The target is bacterial thymidylate kinase.

Target sequence: MVASIKQNKQKNKGLFITIEGIEGVGKSTAIGFLQAYLQEKGKSFLVTREPGGTEIAEAIRKLLLAHYNETMTQEAELLLMFASRAQHIAQVIKPALKDNKLILCDRFTDASFAYQGAGRGMPEAFIAALEKWVQGDLKPNLTILLDAPAKLGAQRAKHRGVSADRIELEQIQFFERARGCYLVRAKAEPDRFQVIDATQSLVQVKTKLTEIIDSLLQ

Starting minibinder sequence: GDEEEERELEAYEERFARQLELARSIGLSRGGEFTKLQLGIESPSEALVLVRNLDATPEQKARAREAFERLFGDDDSDDAREVRALLDR

Co-folded model of the target and the binder:
């Protein structure tokens, strides 16, 4: 209590919060809830996402989503993710922190390690070098990791009469490699990460999110 | 309370299943397409850049068309109309 109050008064800076997790864990629902809760608390905040968040960064996102007759290289993919991140940091994240705002950011550099690193097989050293160059000393104050097995969606589709054969083993393995990386990173930085079991009920997830935010805003 | 929570959970499950079906129906299961699974399709504008040059079978287009409507059925934007036109071709 006392240390938290002193630190808050002396720093009085913005909070950089990232939300991470593989597809299907409920990130959009969690972000929507957090947004409503922060608005109820009267907090000055913004919600943003990566890749994206600026005009240029959203154009980069569309480059990554588009279909081409050629295959985008893993290097190009990674560089585009970080190009979007560089723009986003300069135009959105740093200005908002300077204005003492709270930022809810849907994914950040942890996702690059999880997906391009563990998921796609790119060496972590390349990602770390880009991280250092693009971000400098910038790090999230808190990373909320929503964690659930990739197979959850497949199991529910099977119970509704959708064949398990329709779900590619490669897709499941890709998401599980990314999930594994998220968990390893959370274990390595336990003061930065808050891991939420996303297989819990929605009420339980929302309760945990409320507790995390209330602790931050003391 | 319990009925609202159950409804929210069911809606979440349906959205996840539909996004996965959209990704699969347009061929995102290949290695070079995993970035699209990572990012997801969150608007008709994003769906449009994906389908504009899509080389897909009529069956894949029909499945993508159904998935698109489940995600963005209420969207009447120019982008949504173009996605529908491209997938109906």
């Amino acid at each position: 209590m006392v240390a938290s109050i002193k630190q808050n008064k002396q720093k009085n800076k913005g909070l950089f919060i990232t939300i991470e997790g593989i597809e299907g864990v409920g990130k959009s629902t969690a972000i929507g809830f957090l947004q409503a809760y922060l608005q109820e608390k009267g907090k000055s905040f913004l919600v943003t996402r990566e890749p994206g968040g600026t005009e240029i960064a959203e154009a980069i996102r569309k480059l990554l989503l588009a279909h081409y007759n050629e295959t985008m290289t893993q290097e190009a993919e990674l560089l585009l993710m970080f190009a979007s991140r560089a723009q986003h940091i300069a135009q959105v994240i740093k200005p908002a922190l300077k204005d003492n705002k709270l930022i809810l950011c849907d994914r950040f550099t942890d996702a690059s390690f999880a997906y391009q690193g563990a998921g796609r097989g790119m060496p972590e050293a390349f990602i770390a070098a880009l991280e250092k160059w693009v971000q400098g000393d910038l790090k999230p104050n808190l990373t909320i990791l929503l964690d659930a097995p990739a197979k959850l969606g497949a199991q529910r589709a099977k119970h509704r009469g959708v064949s398990a054969d329709r779900i590619e083993l490669e897709q499941i393995q890709f998401f599980e490699r990314a999930r594994g990386c998220y968990l390893v990173r959370a274990k390595a930085e336990p003061d930065r990460f808050q891991v939420i079991d996303a297989t819990q009920s929605l009420v339980q997830v929302k309760t945990k999110l409320t507790e995390i935010i209330d602790s931050l805003l003391q | 309370g319990d009925e609202e929570e159950e409804r929210e959970l069911e809606a979440y499950e349906e959205r996840f299943a539909r996004q996965l079906e959209l990704a699969r129906s347009i061929g995102l299961s290949r290695g070079g397409e995993f970035t699209k699974l990572q990012l997801g399709i969150e608007s008709p504008s994003e769906a449009l850049v994906l389908v504009r040059n899509l080389d897909a079978t009529p069956e894949q287009k029909a499945r993508a068309r159904e998935a698109f409507e489940r995600l963005f059925g209420d969207d009447d934007s120019d982008d949504a109309r173009e996605v529908r036109a491209l997938l109906d071709r």

All structures and binding outcomes here are computed predictions, not measurements.

Q: How would you classify the predicted effect of the binder mutation Leu37Tyr on affinity: enhancing, neutral or detrimental?

A: Detrimental. On binder helix 2, leucine rests against target Gln171, while tyrosine also hydrogen-bonds to it and reaches Phe175. However, binder Glu8 loses target Leu202 and binder Tyr12 loses target Gly24, which may outweigh the local gain. The starting sequence remains the working design.

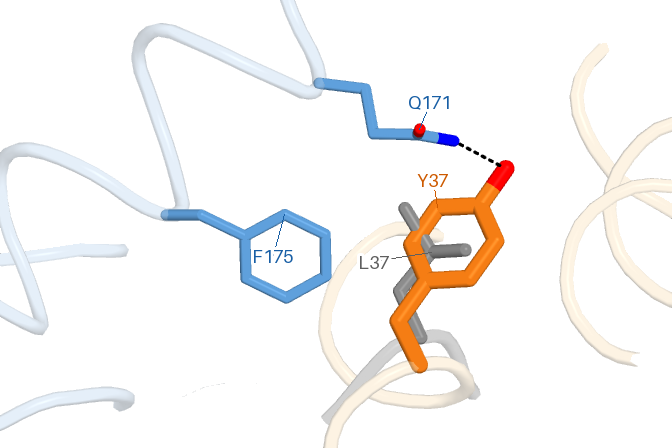
Leu37Tyr, with the old side chain in gray, the new one in orange, and target Gln171 and Phe175 in blue. The close-ups each come from a single predicted structure, whose polar contacts are dashed; a bond that most other predictions lack is treated as absent in the text.

Q: Is Arg24Ile/Leu54His/Arg63Trp predicted to compromise binding?

A: No, modelled binding is about the same. Binder position 24 stays marginal, His54 settles against target His67, and Trp63 finds target Val162. Binder Glu8 loses its salt bridge to target Lys206, so gains and losses may cancel. The mutations are not kept.

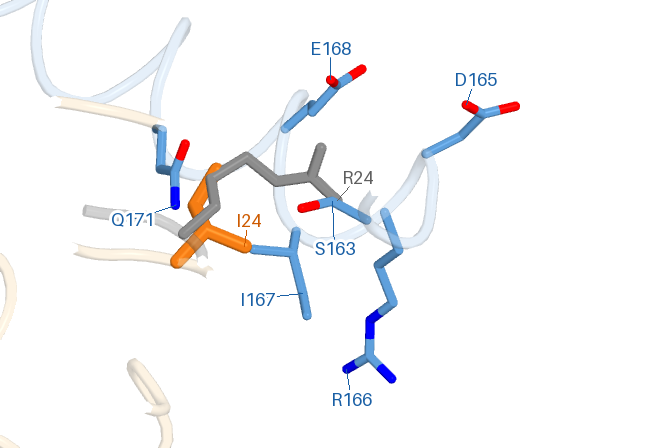
Arg24Ile near target Asp165, Ile167, Glu168 and Gln171.

Q: Is Lys36Ser expected to bind better than, worse than or the same as the working design?

A: Worse. The helix 2 lysine lies against target Leu65 and hydrogen-bonds to the Ala66 backbone, whereas serine only grazes Leu65. Binder Thr35 and Leu39 also lose some packing, so a small polar residue may support this stretch poorly.

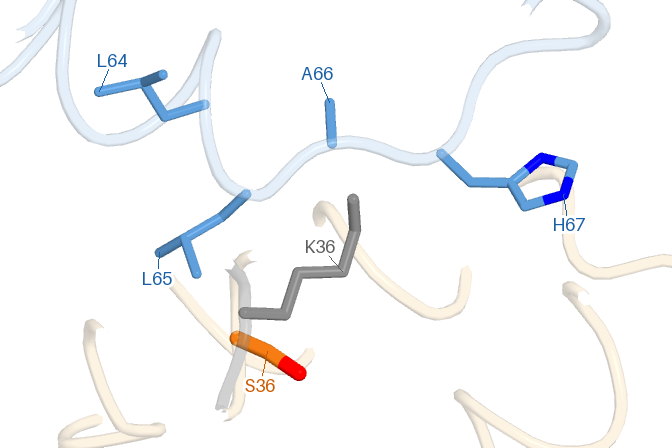
Lys36Ser beside target Leu64, Leu65, Ala66 and His67.

Q: Is the Tyr12Arg/Arg18Asp/Gly32Gln variant a stronger binder in the model?

A: Yes, stronger, and it becomes the working design. The contacts do not readily explain why. On helix 1, Arg12 keeps only part of tyrosine's hold on target Gly24 to Gly26, while binder Asp18 and Gln32 hardly reach the target. The binder's Gly40 backbone gains a hydrogen bond to target Arg61, but no single mutation can be credited.

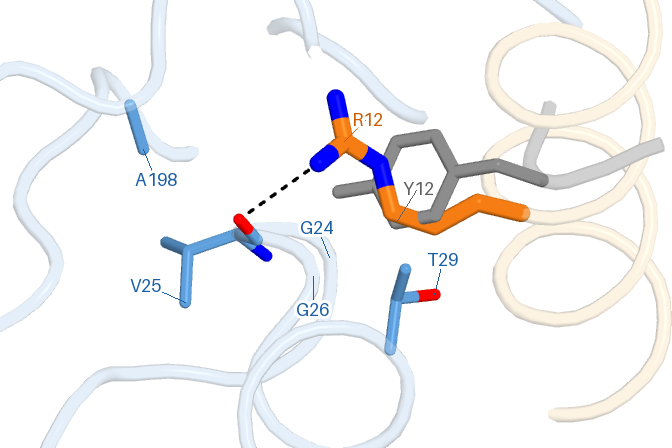
Tyr12Arg beside target Gly24, Val25 and Gly26.

Q: Is the computed effect of Glu10Asp/Gln38Leu on affinity enhancing, neutral or detrimental?

A: Strongly detrimental, and the binder can no longer be placed reliably. Binder Glu10 has no steady contact to lose, but Gln38 on helix 2 lies against target Tyr115 and hydrogen-bonds to Gln116. Leucine lacks the amide for that bond, making it the likelier cause.

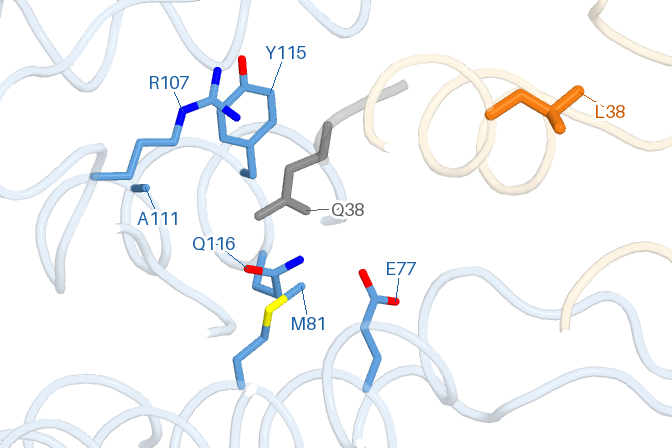
Gln38Leu, with the variant laid onto the earlier pose, near target Arg107, Tyr115 and Gln116.

Q: Does Asp18Leu compromise predicted binding?

A: No, it is essentially unchanged. Aspartate on helix 1 only brushes target Arg160, and leucine makes no lasting contact, suggesting that this position contributes little. Asp18 stays.

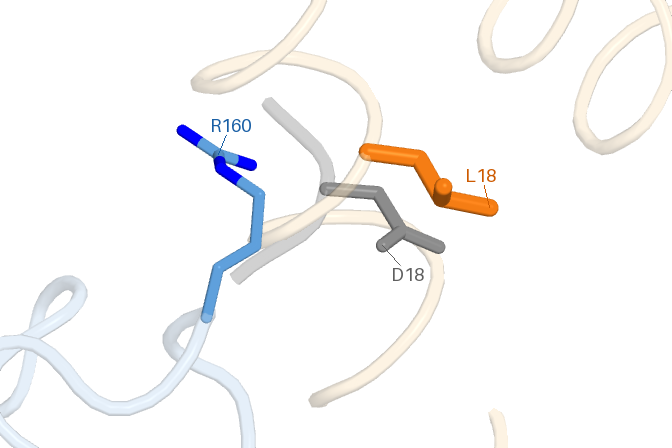
Asp18Leu near target Arg160.

Q: Is Phe16Asn/Gly40Tyr better, worse or the same for modelled binding?

A: Far worse, and the binder shifts on the target. Phe16 on helix 1 covers target Glu23, Gly24, Gly153 and Phe175, whereas asparagine hydrogen-bonds to Ser28 and Thr29 instead. Binder Tyr40 keeps the backbone bond to target Arg61, but neighbouring Leu39 loses its own. Either removing the ring or replacing a flexible loop glycine could be responsible.

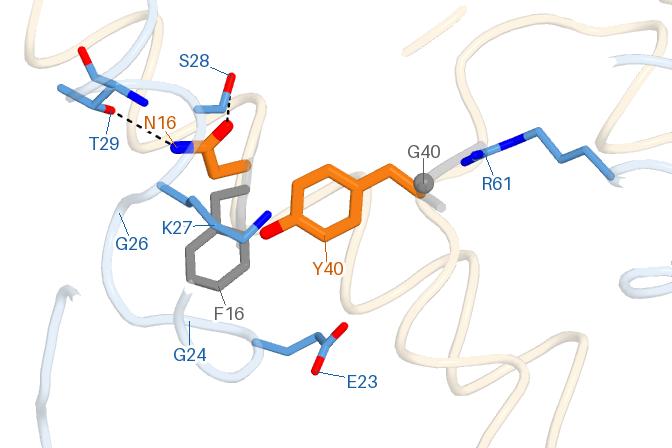
Phe16Asn/Gly40Tyr, with the old binder laid onto the new pose, near target Glu23, Ser28, Thr29 and Arg61.

Q: Is Lys36Val/Leu37Tyr predicted to be a stronger binder?

A: Yes, stronger, and both mutations are carried forward. Val36 gives up lysine's hydrogen bonds to the backbone of target Leu64 and Ala66, so these appear dispensable, while binder Gln32 picks up a bond to Ala66. Tyr37 again adds a hydrogen bond to target Gln171. Since Leu37Tyr alone fares worse in the starting design, its value seems to depend on Val36 or the mutations already kept.

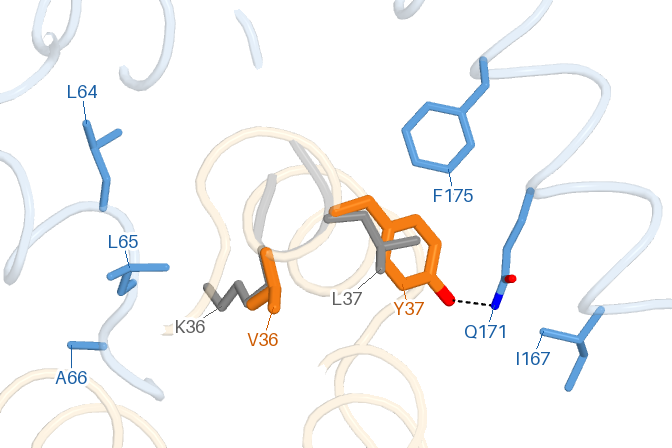
Lys36Val/Leu37Tyr with target Leu65, Ala66, Gln171 and Phe175.

Q: How would you classify Gln32Trp/Val49Thr for predicted affinity: enhancing, neutral or detrimental?

A: Strongly detrimental. Trp32 touches more of target Leu64 to His67 than glutamine does. On helix 3, however, Val49 nestles against target Lys62, Leu65 and Ala66 and shares a backbone hydrogen bond with His67, and threonine retains only Lys62. A hydroxyl may suit this nonpolar contact poorly, or the bulky tryptophan may displace helix 3.

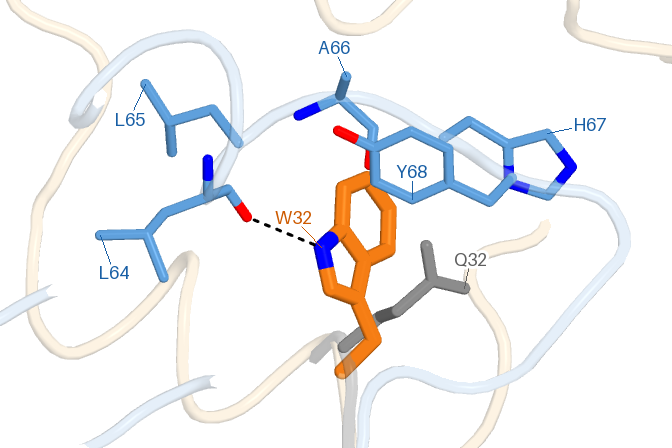
Gln32Trp beside target Leu64 through Tyr68.

Q: Would Phe16Trp be expected to compromise binding?

A: No, predicted binding holds about level. Tryptophan keeps phenylalanine's contacts with target Glu23 and Phe175 and adds Gly24 and Gly153. The site apparently accepts a larger aromatic ring without rewarding it, and Phe16 stays.

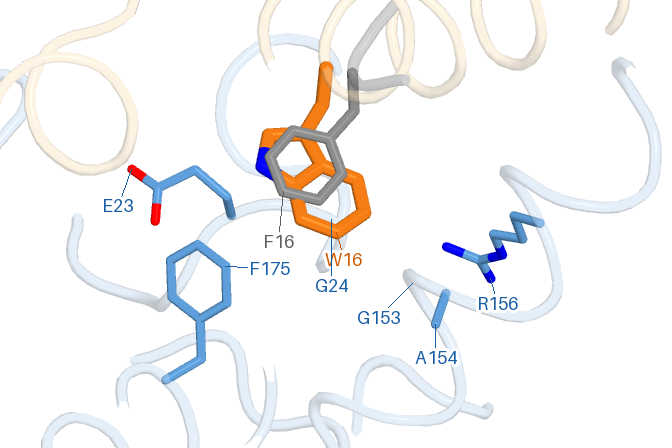
Phe16Trp among target Glu23, Gly24, Gly153 and Phe175.

Q: How does Gln32Glu/Gln38Phe/Glu46Gln compare with the working design for computed binding?

A: Far worse, with no dependable placement of the binder. Phenylalanine cannot reproduce Gln38's hydrogen bond to target Gln116, and Glu46Gln removes the charge that pairs helix 3 with target Arg49 and Arg61. Both are plausible causes, though neither can be separated from Gln32Glu.

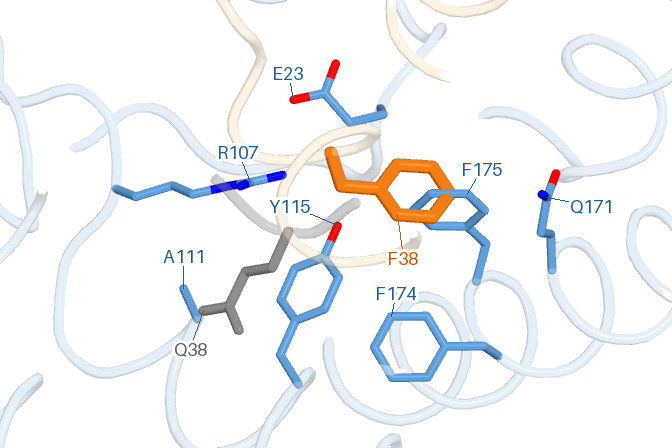
Gln38Phe, with the variant laid onto the earlier pose, near target Arg107, Tyr115 and Phe174.

Q: Does the model make Arg24Lys/Glu42Lys/Glu46Met a stronger binder?

A: No, a much weaker one. Met46 still lies against target Arg61 and Leu65 but cannot form glutamate's salt bridges, and Lys24 loses arginine's bridges to target Asp165 and Glu168. Lys42, in a binder loop, gains a bridge to target Glu23, apparently too little to compensate.

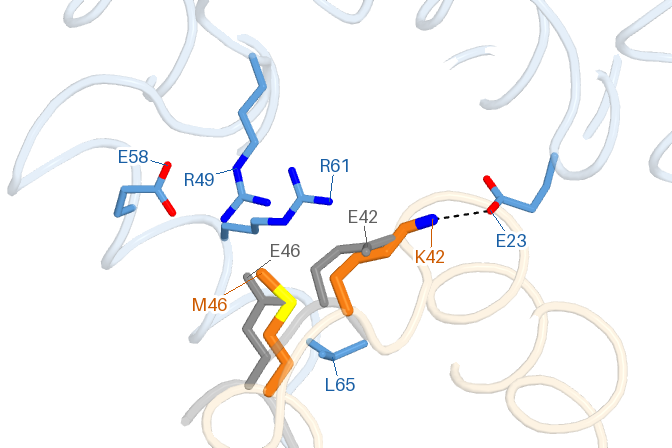
Glu42Lys/Glu46Met with target Glu23, Arg49, Arg61 and Leu65.

Q: Is Glu13Asp/Gln32Asn/Leu39Tyr enhancing, neutral or detrimental for modelled affinity?

A: Detrimental. Asp13 gains a salt bridge to target Lys151, and Asn32 preserves the bond to target Ala66. Tyr39 hydrogen-bonds to target Glu77 but loses leucine's packing against Arg61 and Leu65. This pocket may prefer the smaller aliphatic side chain, though the mutation is not tested alone.

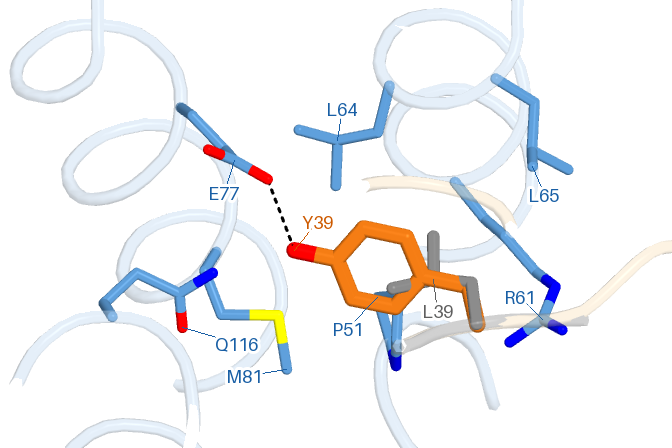
Leu39Tyr among target Pro51, Arg61, Leu64, Leu65, Glu77 and Met81.

Q: Is the Arg12Glu variant expected to bind more strongly?

A: Yes, and it becomes the working design. Arginine touches only target Gly26. Glutamate hydrogen-bonds to the backbone of target Lys27, Ser28 and Thr29 and to the Thr29 side chain, while binder Glu8 regains its salt bridge with target Lys206. Target Gly26 to Thr29 belong to the kinase's phosphate-binding motif, whose backbone NH groups probably welcome a carboxylate much as they would a phosphate.

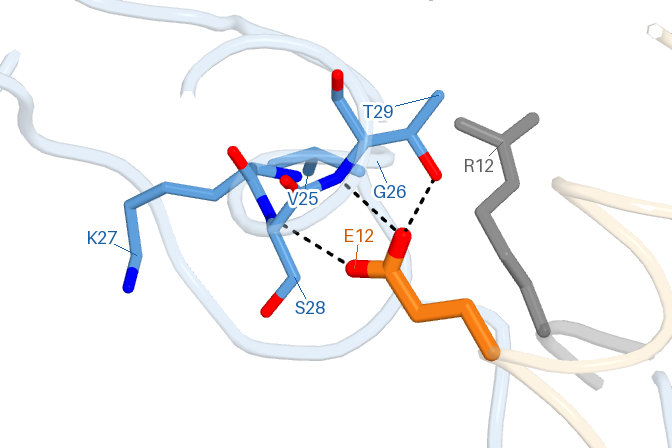
Arg12Glu beside target Val25 through Thr29.

Q: Is Glu12Phe/Gln38Phe/Glu46Met better than, worse than or the same as the working design for predicted binding?

A: Far worse, and the model finds no trustworthy arrangement of the pair. Nonpolar side chains replace the groups that bond to target Lys27 through Thr29, to Gln116, and to Arg49 and Arg61. Losing these polar anchors probably explains the result, although their separate shares are unknown.

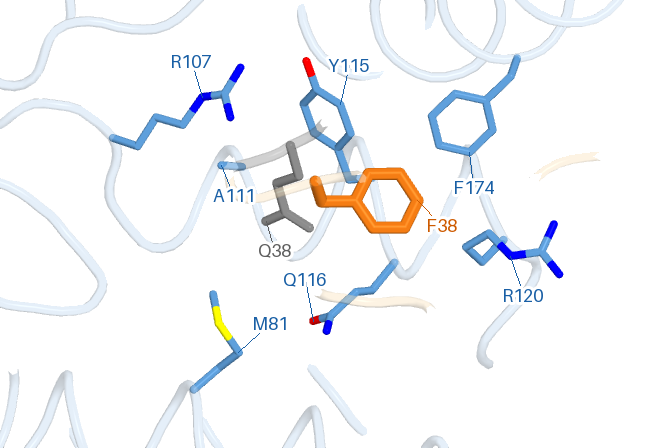
Gln38Phe near target Arg107, Tyr115, Gln116 and Arg120.

Q: Which design ranks highest overall?

A: The one carrying Tyr12Glu/Arg18Asp/Gly32Gln/Lys36Val/Leu37Tyr. It is predicted to bind far better than the starting design, with a confidently modelled interface.

Final sequence: GDEEEERELEAEEERFADQLELARSIGLSRGQEFTVYQLGIESPSEALVLVRNLDATPEQKARAREAFERLFGDDDSDDAREVRALLDR

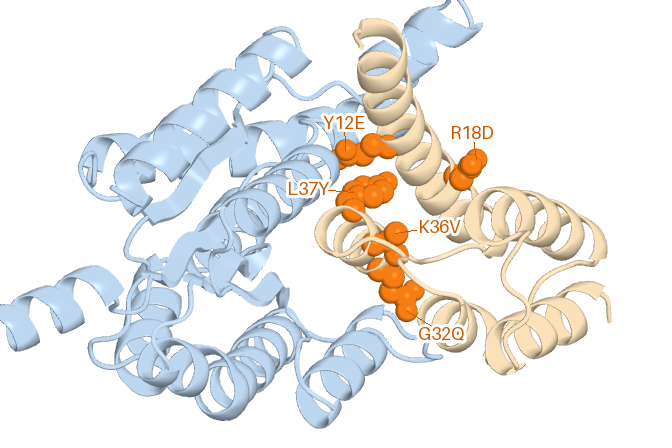
The final complex, with the target in pale blue, the binder in pale orange, and side chains that differ from the start as orange spheres.

Q: What does this target want from a binder?

A: On binder helix 1, the predictions favor glutamate at position 12, facing the backbone of target Lys27 to Thr29, which is the only gain traced to a single mutation. They also favor an aromatic ring at 16 against target Glu23 and Phe175, with phenylalanine and tryptophan about equal.

On helix 2, they favor Gln38 for its hydrogen bond to target Gln116, and Leu39 against target Pro51, Arg61, Leu64 and Leu65. Val36 and Tyr37 do well together, with the tyrosine meeting target Gln171, Phe174 and Phe175. Binder Phe34 and Thr35 also sit in the interface around target Arg120, though no variant tests them. On helix 3, the predictions favor an acidic residue at 46 for target Arg49 and Arg61, and a compact nonpolar one at 49 for target Leu65 and Ala66.

They disfavor serine at binder position 36, and variants that make 38 hydrophobic, remove the charge at 46, put polar residues at 16 or 49, or enlarge 39, although that evidence comes from combined mutations. Extra contacts alone do not reliably improve predicted binding, so the favored approach is to preserve the matched polar groups and the packing around them.